# Binding an exposed strand of a DUF2442 domain-containing protein

This site on a DUF2442 domain-containing protein from Pseudomonadota poses a mixed chemical problem. A strand offers backbone hydrogen bonds, while acidic, basic and hydrophobic side chains crowd around it. A binder must cover the oily patches while giving partners to the polar groups it shields from water.

Target sequence: MIKVLNVHHAGPWKLELEFSDHTHGLFDAAAYLANHQGPLLEALREAAYFDRVFIDAGALCWPNGLEISPARLRELVTVGVET

Starting minibinder, 94 residues: NKLKKFRKLQKKIDKEAAKATTISSLLALALKYKAILKAKIKKLKLSSDDEVIVMNNYRIVMFAAQVRIKKELGIKDGFDFMDAPPGAKPVELQ

Predicted starting complex, target first:
């Protein structure tokens, strides 16, 4: 079962995610917010609020209850950047 | 195994989500059942992998209900509080 293990900031509106399959992916939240609408998403447009992201049961969550599932995140990230 | 102890709760979640007709009532149901699920997961000491299975089933059901409600209201694509893979189905809890 895929799950997000770690989240790190990778610049403005970008998160580096480590998944349970040991891959790293870049989540471009600026692009995500530009293409999605929702009452709970509006809070994320404020940088200080976006930064309050946390992991809950493998998903990314924000304090207002917004969730993005790990399988959806795996679809959305750019994978394969190794350092 | 501990997953089958969630079968009745998941059926109740399925039924109540299917009845919801507004996003605000669906969100209220989602928050209610997330708290109940998290409490039961803690009580039964589910593994990290089993917790993800239970919680992903909840997410899939809430996302599907969210999509249905938005379609019934004539709202275009998008989501309000839950994003999950389109067309995903819950795993059977056996």
């Amino acid at each position: 079962m895929i799950k997000v293990l770690n989240v790190h900031h990778a610049g403005p509106w970008k998160l580096e995610l480590e998944f349970s399959d040991h891959t790293h992916g870049l989540f471009d939240a600026a692009a995500y917010l530009a293409n999605h609408q929702g009452p709970l998403l509006e809070a994320l447009r404020e940088a200080a609020y976006f930064d309050r992201v946390f992991i809950d049961a493998g998903a990314l969550c924000w304090p207002n209850g917004l969730e993005i599932s790990p399988a959806r995140l795996r679809e959305l990230v750019t994978v394969g950047v190794e350092t | 195994n501990k997953l089958k102890k969630f079968r009745k709760l998941q059926k109740k979640i399925d039924k109540e989500a299917a009845k919801a007709t507004t996003i605000s009532s669906l969100l209220a149901l989602a928050l209610k059942y997330k708290a109940i699920l998290k409490a039961k997961i803690k009580k039964l000491k589910l593994s990290s992998d089993d917790e993800v299975i239970v919680m992903n089933n909840y997410r899939i059901v809430m996302f599907a209900a969210q999509v249905r409600i938005k379609k019934e209201l004539g709202i275009k694509d998008g989501f309000d509080f839950m994003d999950a893979p389109p067309g995903a189905k819950p795993v059977e809890l056996q």

All structures here are computer models, and every effect on binding is predicted from them rather than measured.

At the start, the binder's second and third helices face the target's N-terminus and its acidic D56 and E67, while a binder loop pairs with the strand at target E67 and S69. Each step modifies the best design so far and is compared with it. Substitutions are always in the binder.

## The helical face and the strand-pairing loop

Step 1 makes V52W, and predicted affinity decreases. In the third helix, valine nestles against target M1, K3 and A57. Tryptophan adds a hydrogen bond to the backbone of target I2 but leaves A57, suggesting that the large ring fits this patch less well.

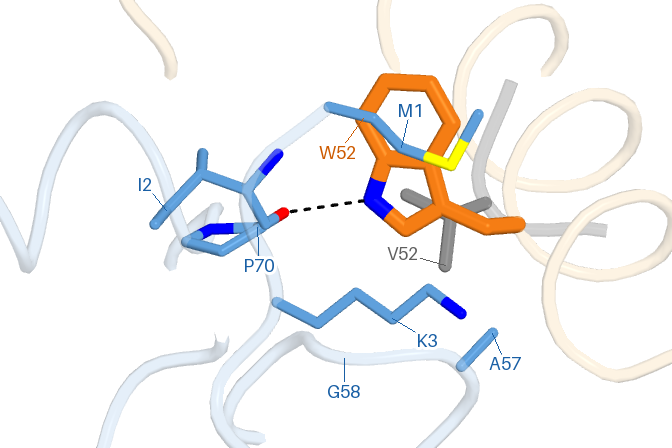
V52W near target M1, I2, K3 and A57, with the old side chain gray, the new one orange and target residues blue. Here and below, any dashes link polar atoms that lie close in one sampled model; some don't hold up in repeat predictions, and the text doesn't count them.

Step 2 combines K38D/S48R/R59M/F81D, and predicted affinity decreases sharply. The variant cannot be placed reliably, so its contacts are unknown. Originally, binder K38 and R59 form salt bridges with target D56 and E67, respectively, binder S48 hydrogen-bonds to target K3, and binder F81 covers target L40. Mismatched charges and lost hydrophobic contact could both contribute.

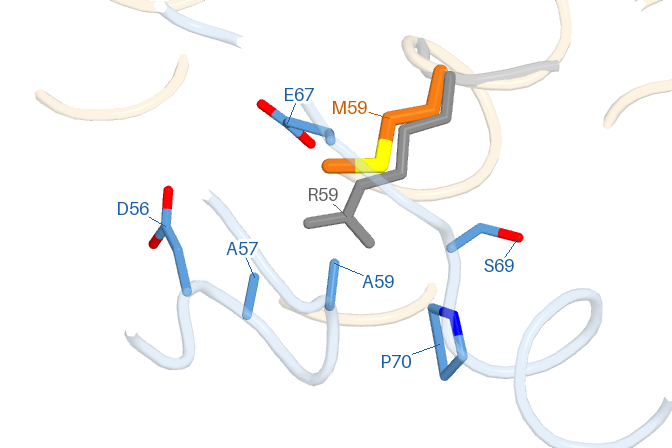
R59M, with the variant laid onto the earlier design's pose, near target D56, A57 and E67.

With D83P in step 3, predicted affinity decreases greatly. This loop aspartate hydrogen-bonds to target Y32, forms a salt bridge with target R72 and pairs its backbone with target E67 and S69. Proline keeps only a contact with target I68. Lacking both an amide hydrogen and a carboxylate, it is poorly equipped for either backbone pairing or charge pairing.

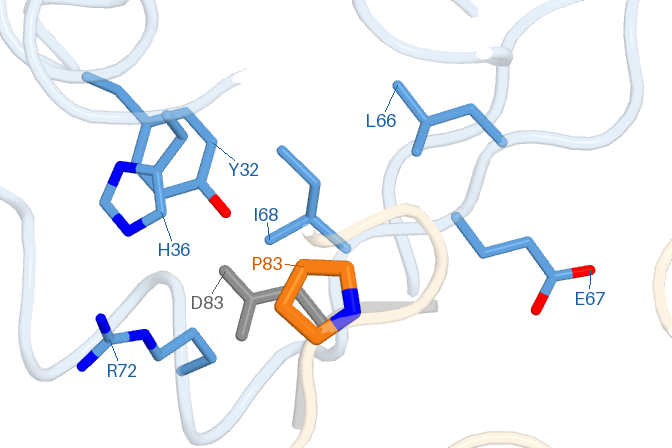
D83P beside target Y32, E67, I68 and R72.

Step 4, Y58F, decreases predicted affinity. The third-helix tyrosine only grazes target E67, and phenylalanine has no lasting contact. Binder I53 and R59 lose contact with target M1 and S69, respectively, but the contacts at position 58 explain little.

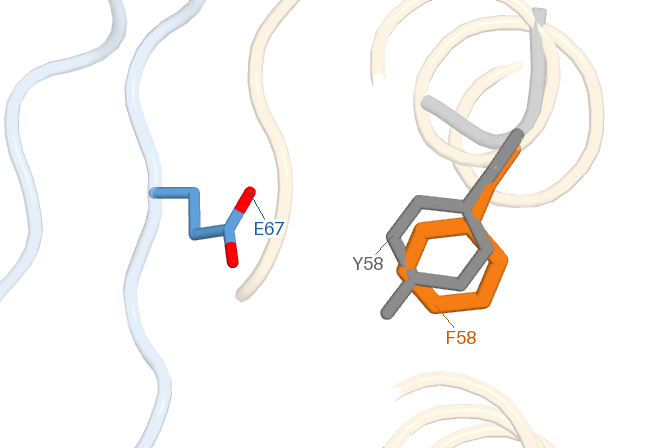
Y58F near target E67.

In step 5, D49T/V52W brings a decrease in predicted affinity. The third-helix aspartate's salt bridge to target K3 fades to a faint touch from threonine, and tryptophan again leaves target A57. Either loss may matter.

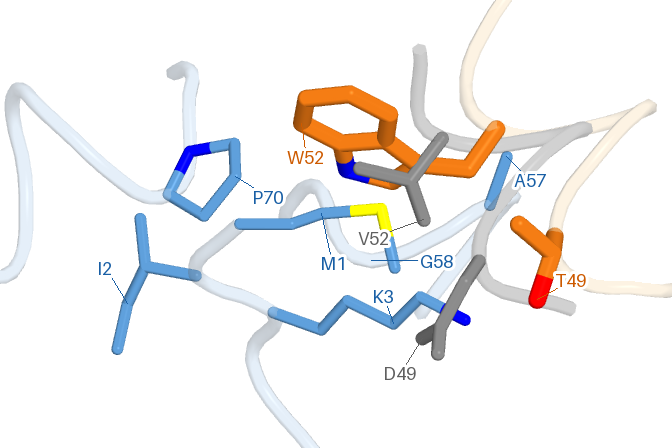
V52W and D49T near target M1, K3 and A57.

## The periphery and the loop beside target R72

Step 6 makes D14E/M82I, and predicted affinity increases. Position 14, in the first helix, has no stable target contact before or after. In the loop, methionine rests against target E67, whereas isoleucine hardly reaches it. These contacts do not explain the gain. Both substitutions are carried forward.

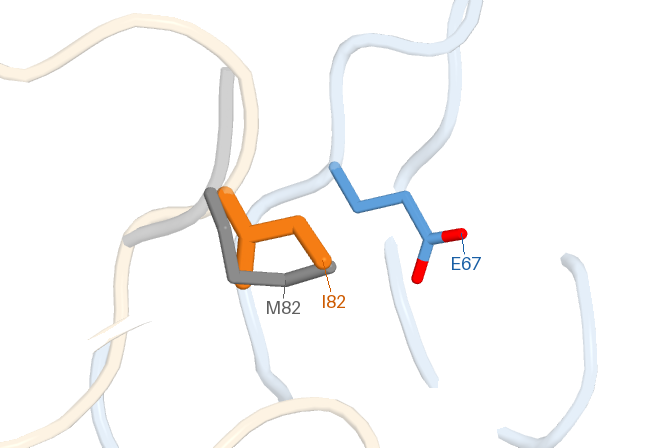
M82I near target E67.

V61T, in step 7, leaves predicted affinity essentially unchanged. Neither of these similarly shaped side chains engages the target from this third-helix position, and valine stays.

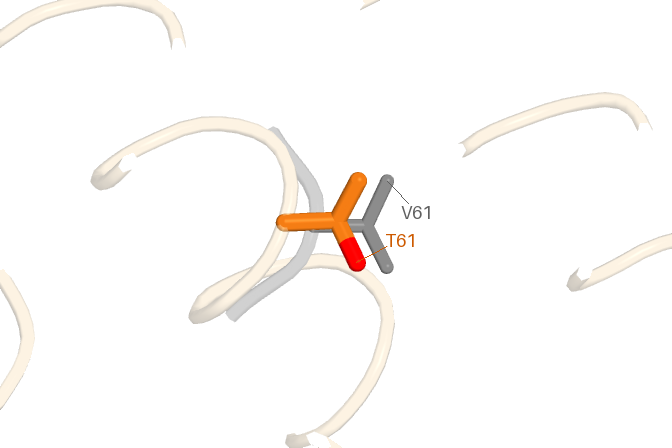
V61T, with no target residue close enough to be drawn.

Step 8 combines D77N/A84V/P85A/A88E in the loop, and predicted affinity increases. Valine settles against target S69, which alanine only brushes. Position 88, previously out of contact, now hydrogen-bonds to target S69 and leans on A71. Binder A85 preserves proline's contacts with target A71 and R72, while binder N77 skims target Q37. Better coverage around target S69 plausibly outweighs some packing lost elsewhere, although no substitution is tested alone. All four are kept.

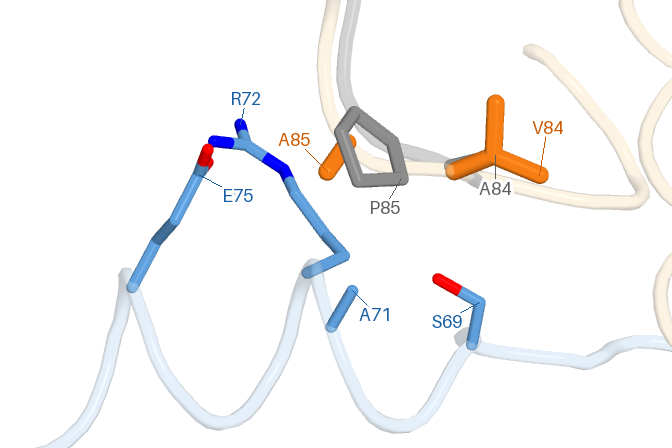
P85A and A84V beside target S69, A71, R72 and E75.

Step 9 tries D83S/A85H, and predicted affinity decreases. Serine retains the backbone pairing and the bond to target Y32, but replaces the salt bridge to target R72 with a hydrogen bond. Histidine trades target R72 for E75, and binder F79 loses contact with target Y32, H36 and L41. A looser hold on target R72 is one possible cause.

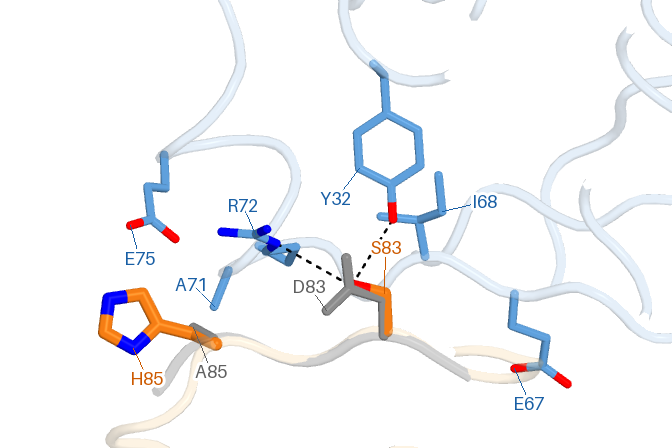
D83S and A85H near target Y32, A71, R72 and E75.

## The polar center of the site

With V52M/R59M in step 10, predicted affinity decreases steeply. From the third helix, arginine hydrogen-bonds to the backbone of target D56 and A57 and pairs with the charge of target E67. Methionine lies along target A59, E67, I68 and S69 but cannot supply those polar bonds. Binder M52 also exchanges target A57 for I2, so the cost may be shared.

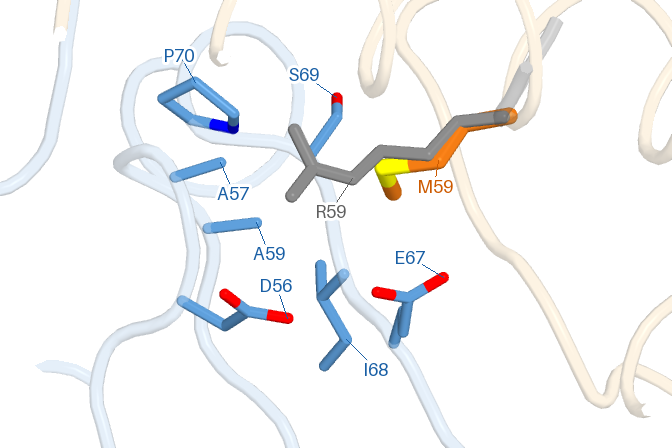
R59M among target D56, A57, A59, E67 and S69.

Step 11 introduces D83R, which decreases predicted affinity. Backbone pairing survives, but the hydrogen bond to target Y32 disappears and a positive charge now sits beside target R72. Replacing attraction with repulsion probably contributes.

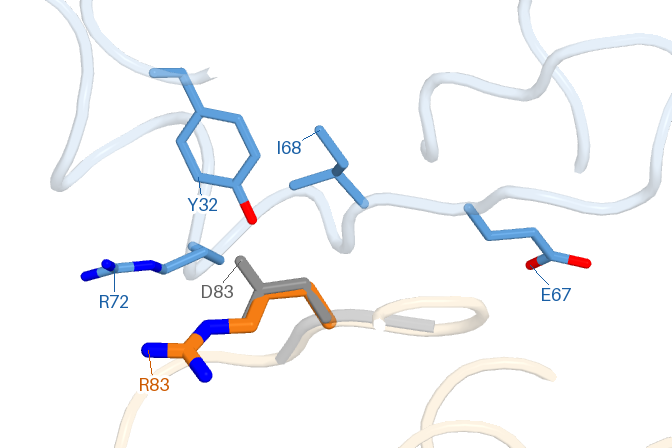
D83R beside target Y32, E67, I68 and R72.

M55L/E88V, in step 12, produces a large decrease in predicted affinity. In the third helix, leucine touches target A57 just as methionine does. Valine, however, loses glutamate's hydrogen bond to target S69 and its contact with A71. That makes position 88 the more obvious suspect, but the pair is not separated, and binder S48 and F79 also lose contacts.

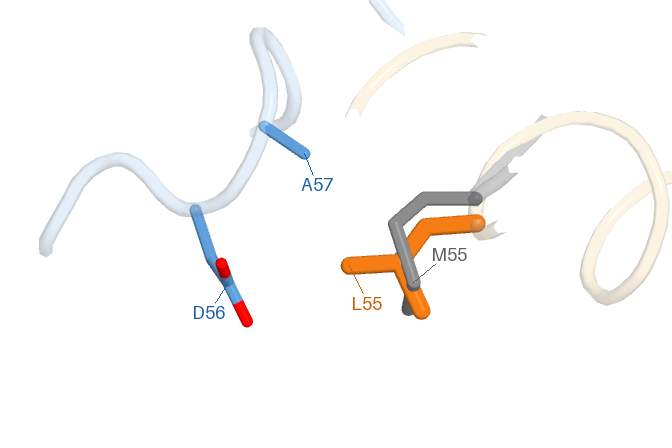
M55L near target D56 and A57.

## The hydrophobic flank and the neighboring strand

Step 13 makes L27F, and predicted affinity increases. Both side chains reach from the second helix to target L40, and the broader aromatic ring may cover that leucine more fully. Binder N56 also gains contact with target P70. F27 joins the best design so far.

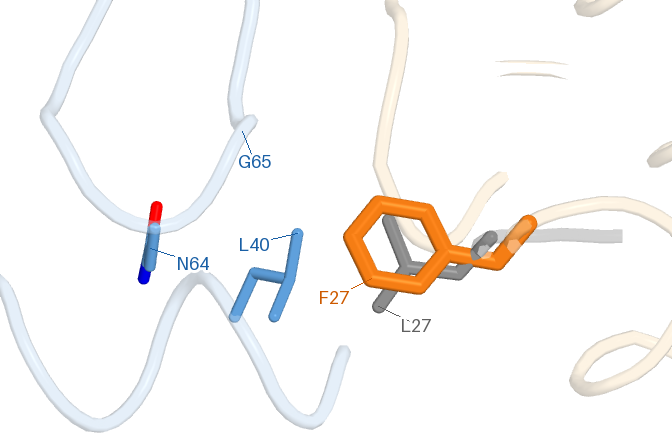
L27F near target L40, N64 and G65.

Step 14 pairs V52Y/D83N, and predicted affinity decreases sharply. Asparagine preserves aspartate's hydrogen bonds but lacks the charge for a salt bridge with target R72. Tyrosine reaches target P70 and the backbone of I2 while leaving A57, and binder E88 loses its bond to target S69. Lost charge and added bulk may compound each other.

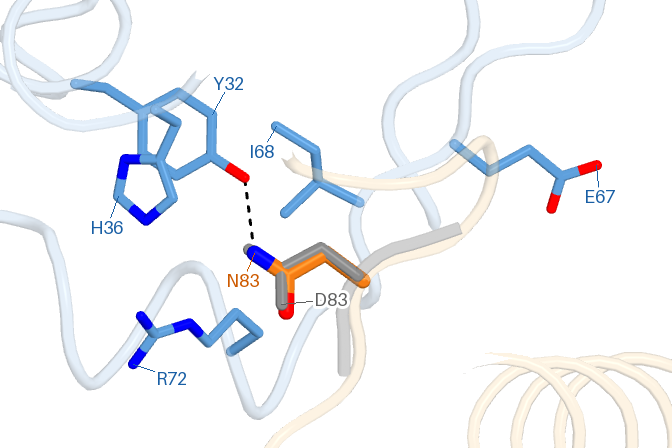
D83N beside target Y32, H36, E67 and R72.

In step 15, V52F/N56L/R59L/D83W greatly decreases predicted affinity. No trustworthy bound arrangement emerges. The hydrophobic replacements cannot reproduce the salt bridges from binder R59 to target E67 or from binder D83 to target R72, though the individual effects remain unresolved.

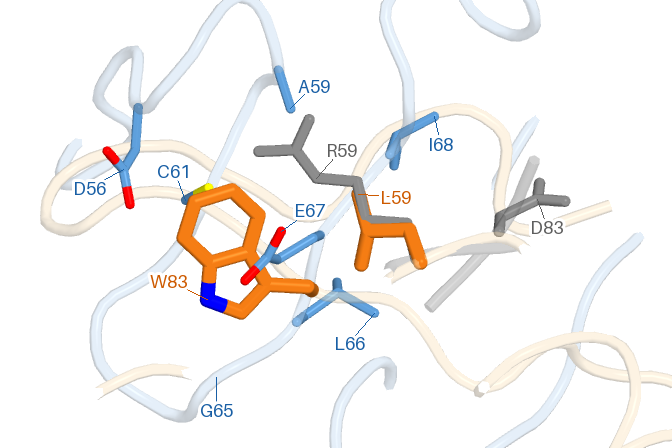
D83W and R59L, with the variant laid onto the earlier design's pose, near target D56, L66, E67 and I68.

Step 16 combines N77G/F79D/A85P/E88D, and predicted affinity holds about level. Glycine drops the hydrogen bond that binder N77 by now makes with target Q37. Binder D79 gives up phenylalanine's contacts with target Y32, H36 and L41, and the shorter D88 no longer bonds to target S69. Proline adds contact with target E75, but the contacts do not readily explain why the losses cost so little. These substitutions are not adopted.

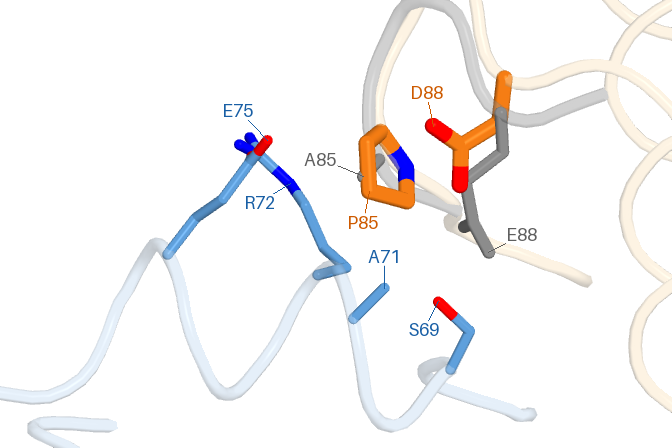
A85P and E88D near target S69, A71, R72 and E75.

Step 17 makes R59I, and predicted affinity decreases steeply. Isoleucine still touches target E67, but the salt bridge and the hydrogen bonds to the backbone of target D56 and A57 vanish. As a lone substitution, it supports the inference that losing arginine's polar bonds also hurts in steps 2, 10 and 15.

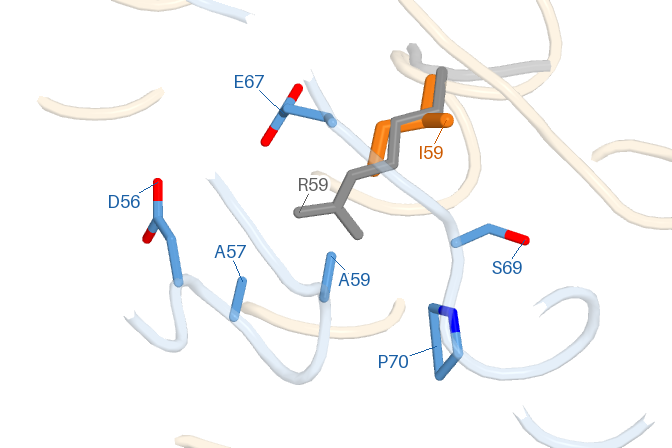
R59I among target D56, A57, E67 and S69.

## The interface as a whole

The best design overall comes from step 13 and carries D14E/L27F/D77N/M82I/A84V/P85A/A88E. Its predicted affinity is far higher than that of the starting design, and its interface is modelled with confidence.

Final sequence: NKLKKFRKLQKKIEKEAAKATTISSLFALALKYKAILKAKIKKLKLSSDDEVIVMNNYRIVMFAAQVRIKKELGIKNGFDFIDVAPGEKPVELQ

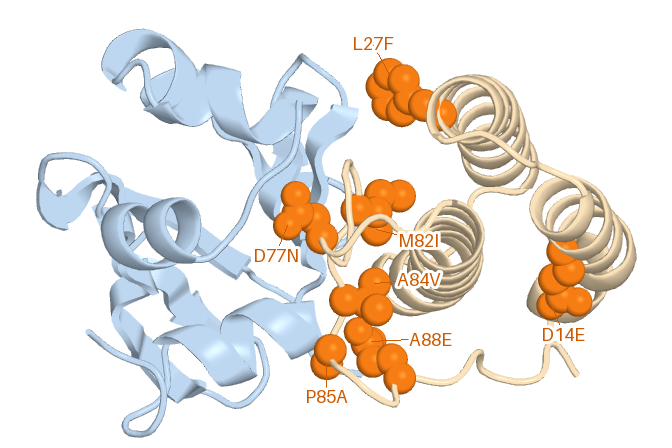
The final complex, with the target pale blue, the binder pale orange and side chains that differ from the start as orange spheres.

The predictions favor a binder anchored by charged side chains at positions 59 and 83. Arginine at 59 bonds to target E67 and the backbone of D56 and A57. Aspartate at 83 engages target Y32 and R72 while its backbone pairs with the target's strand. Every variant replacing either anchor has lower predicted affinity.

Around these anchors, the models prefer phenylalanine at 27 against target L40 and a compact valine at 52 beside target M1, K3 and A57. They also favor a loop with valine at 84 and glutamate at 88 near target S69, although that evidence comes from combined substitutions, and one combination with aspartate at 88 does about as well. The predictions argue against bulky residues at 52, hydrophobic replacements at 59, and proline, neutral or positive residues at 83.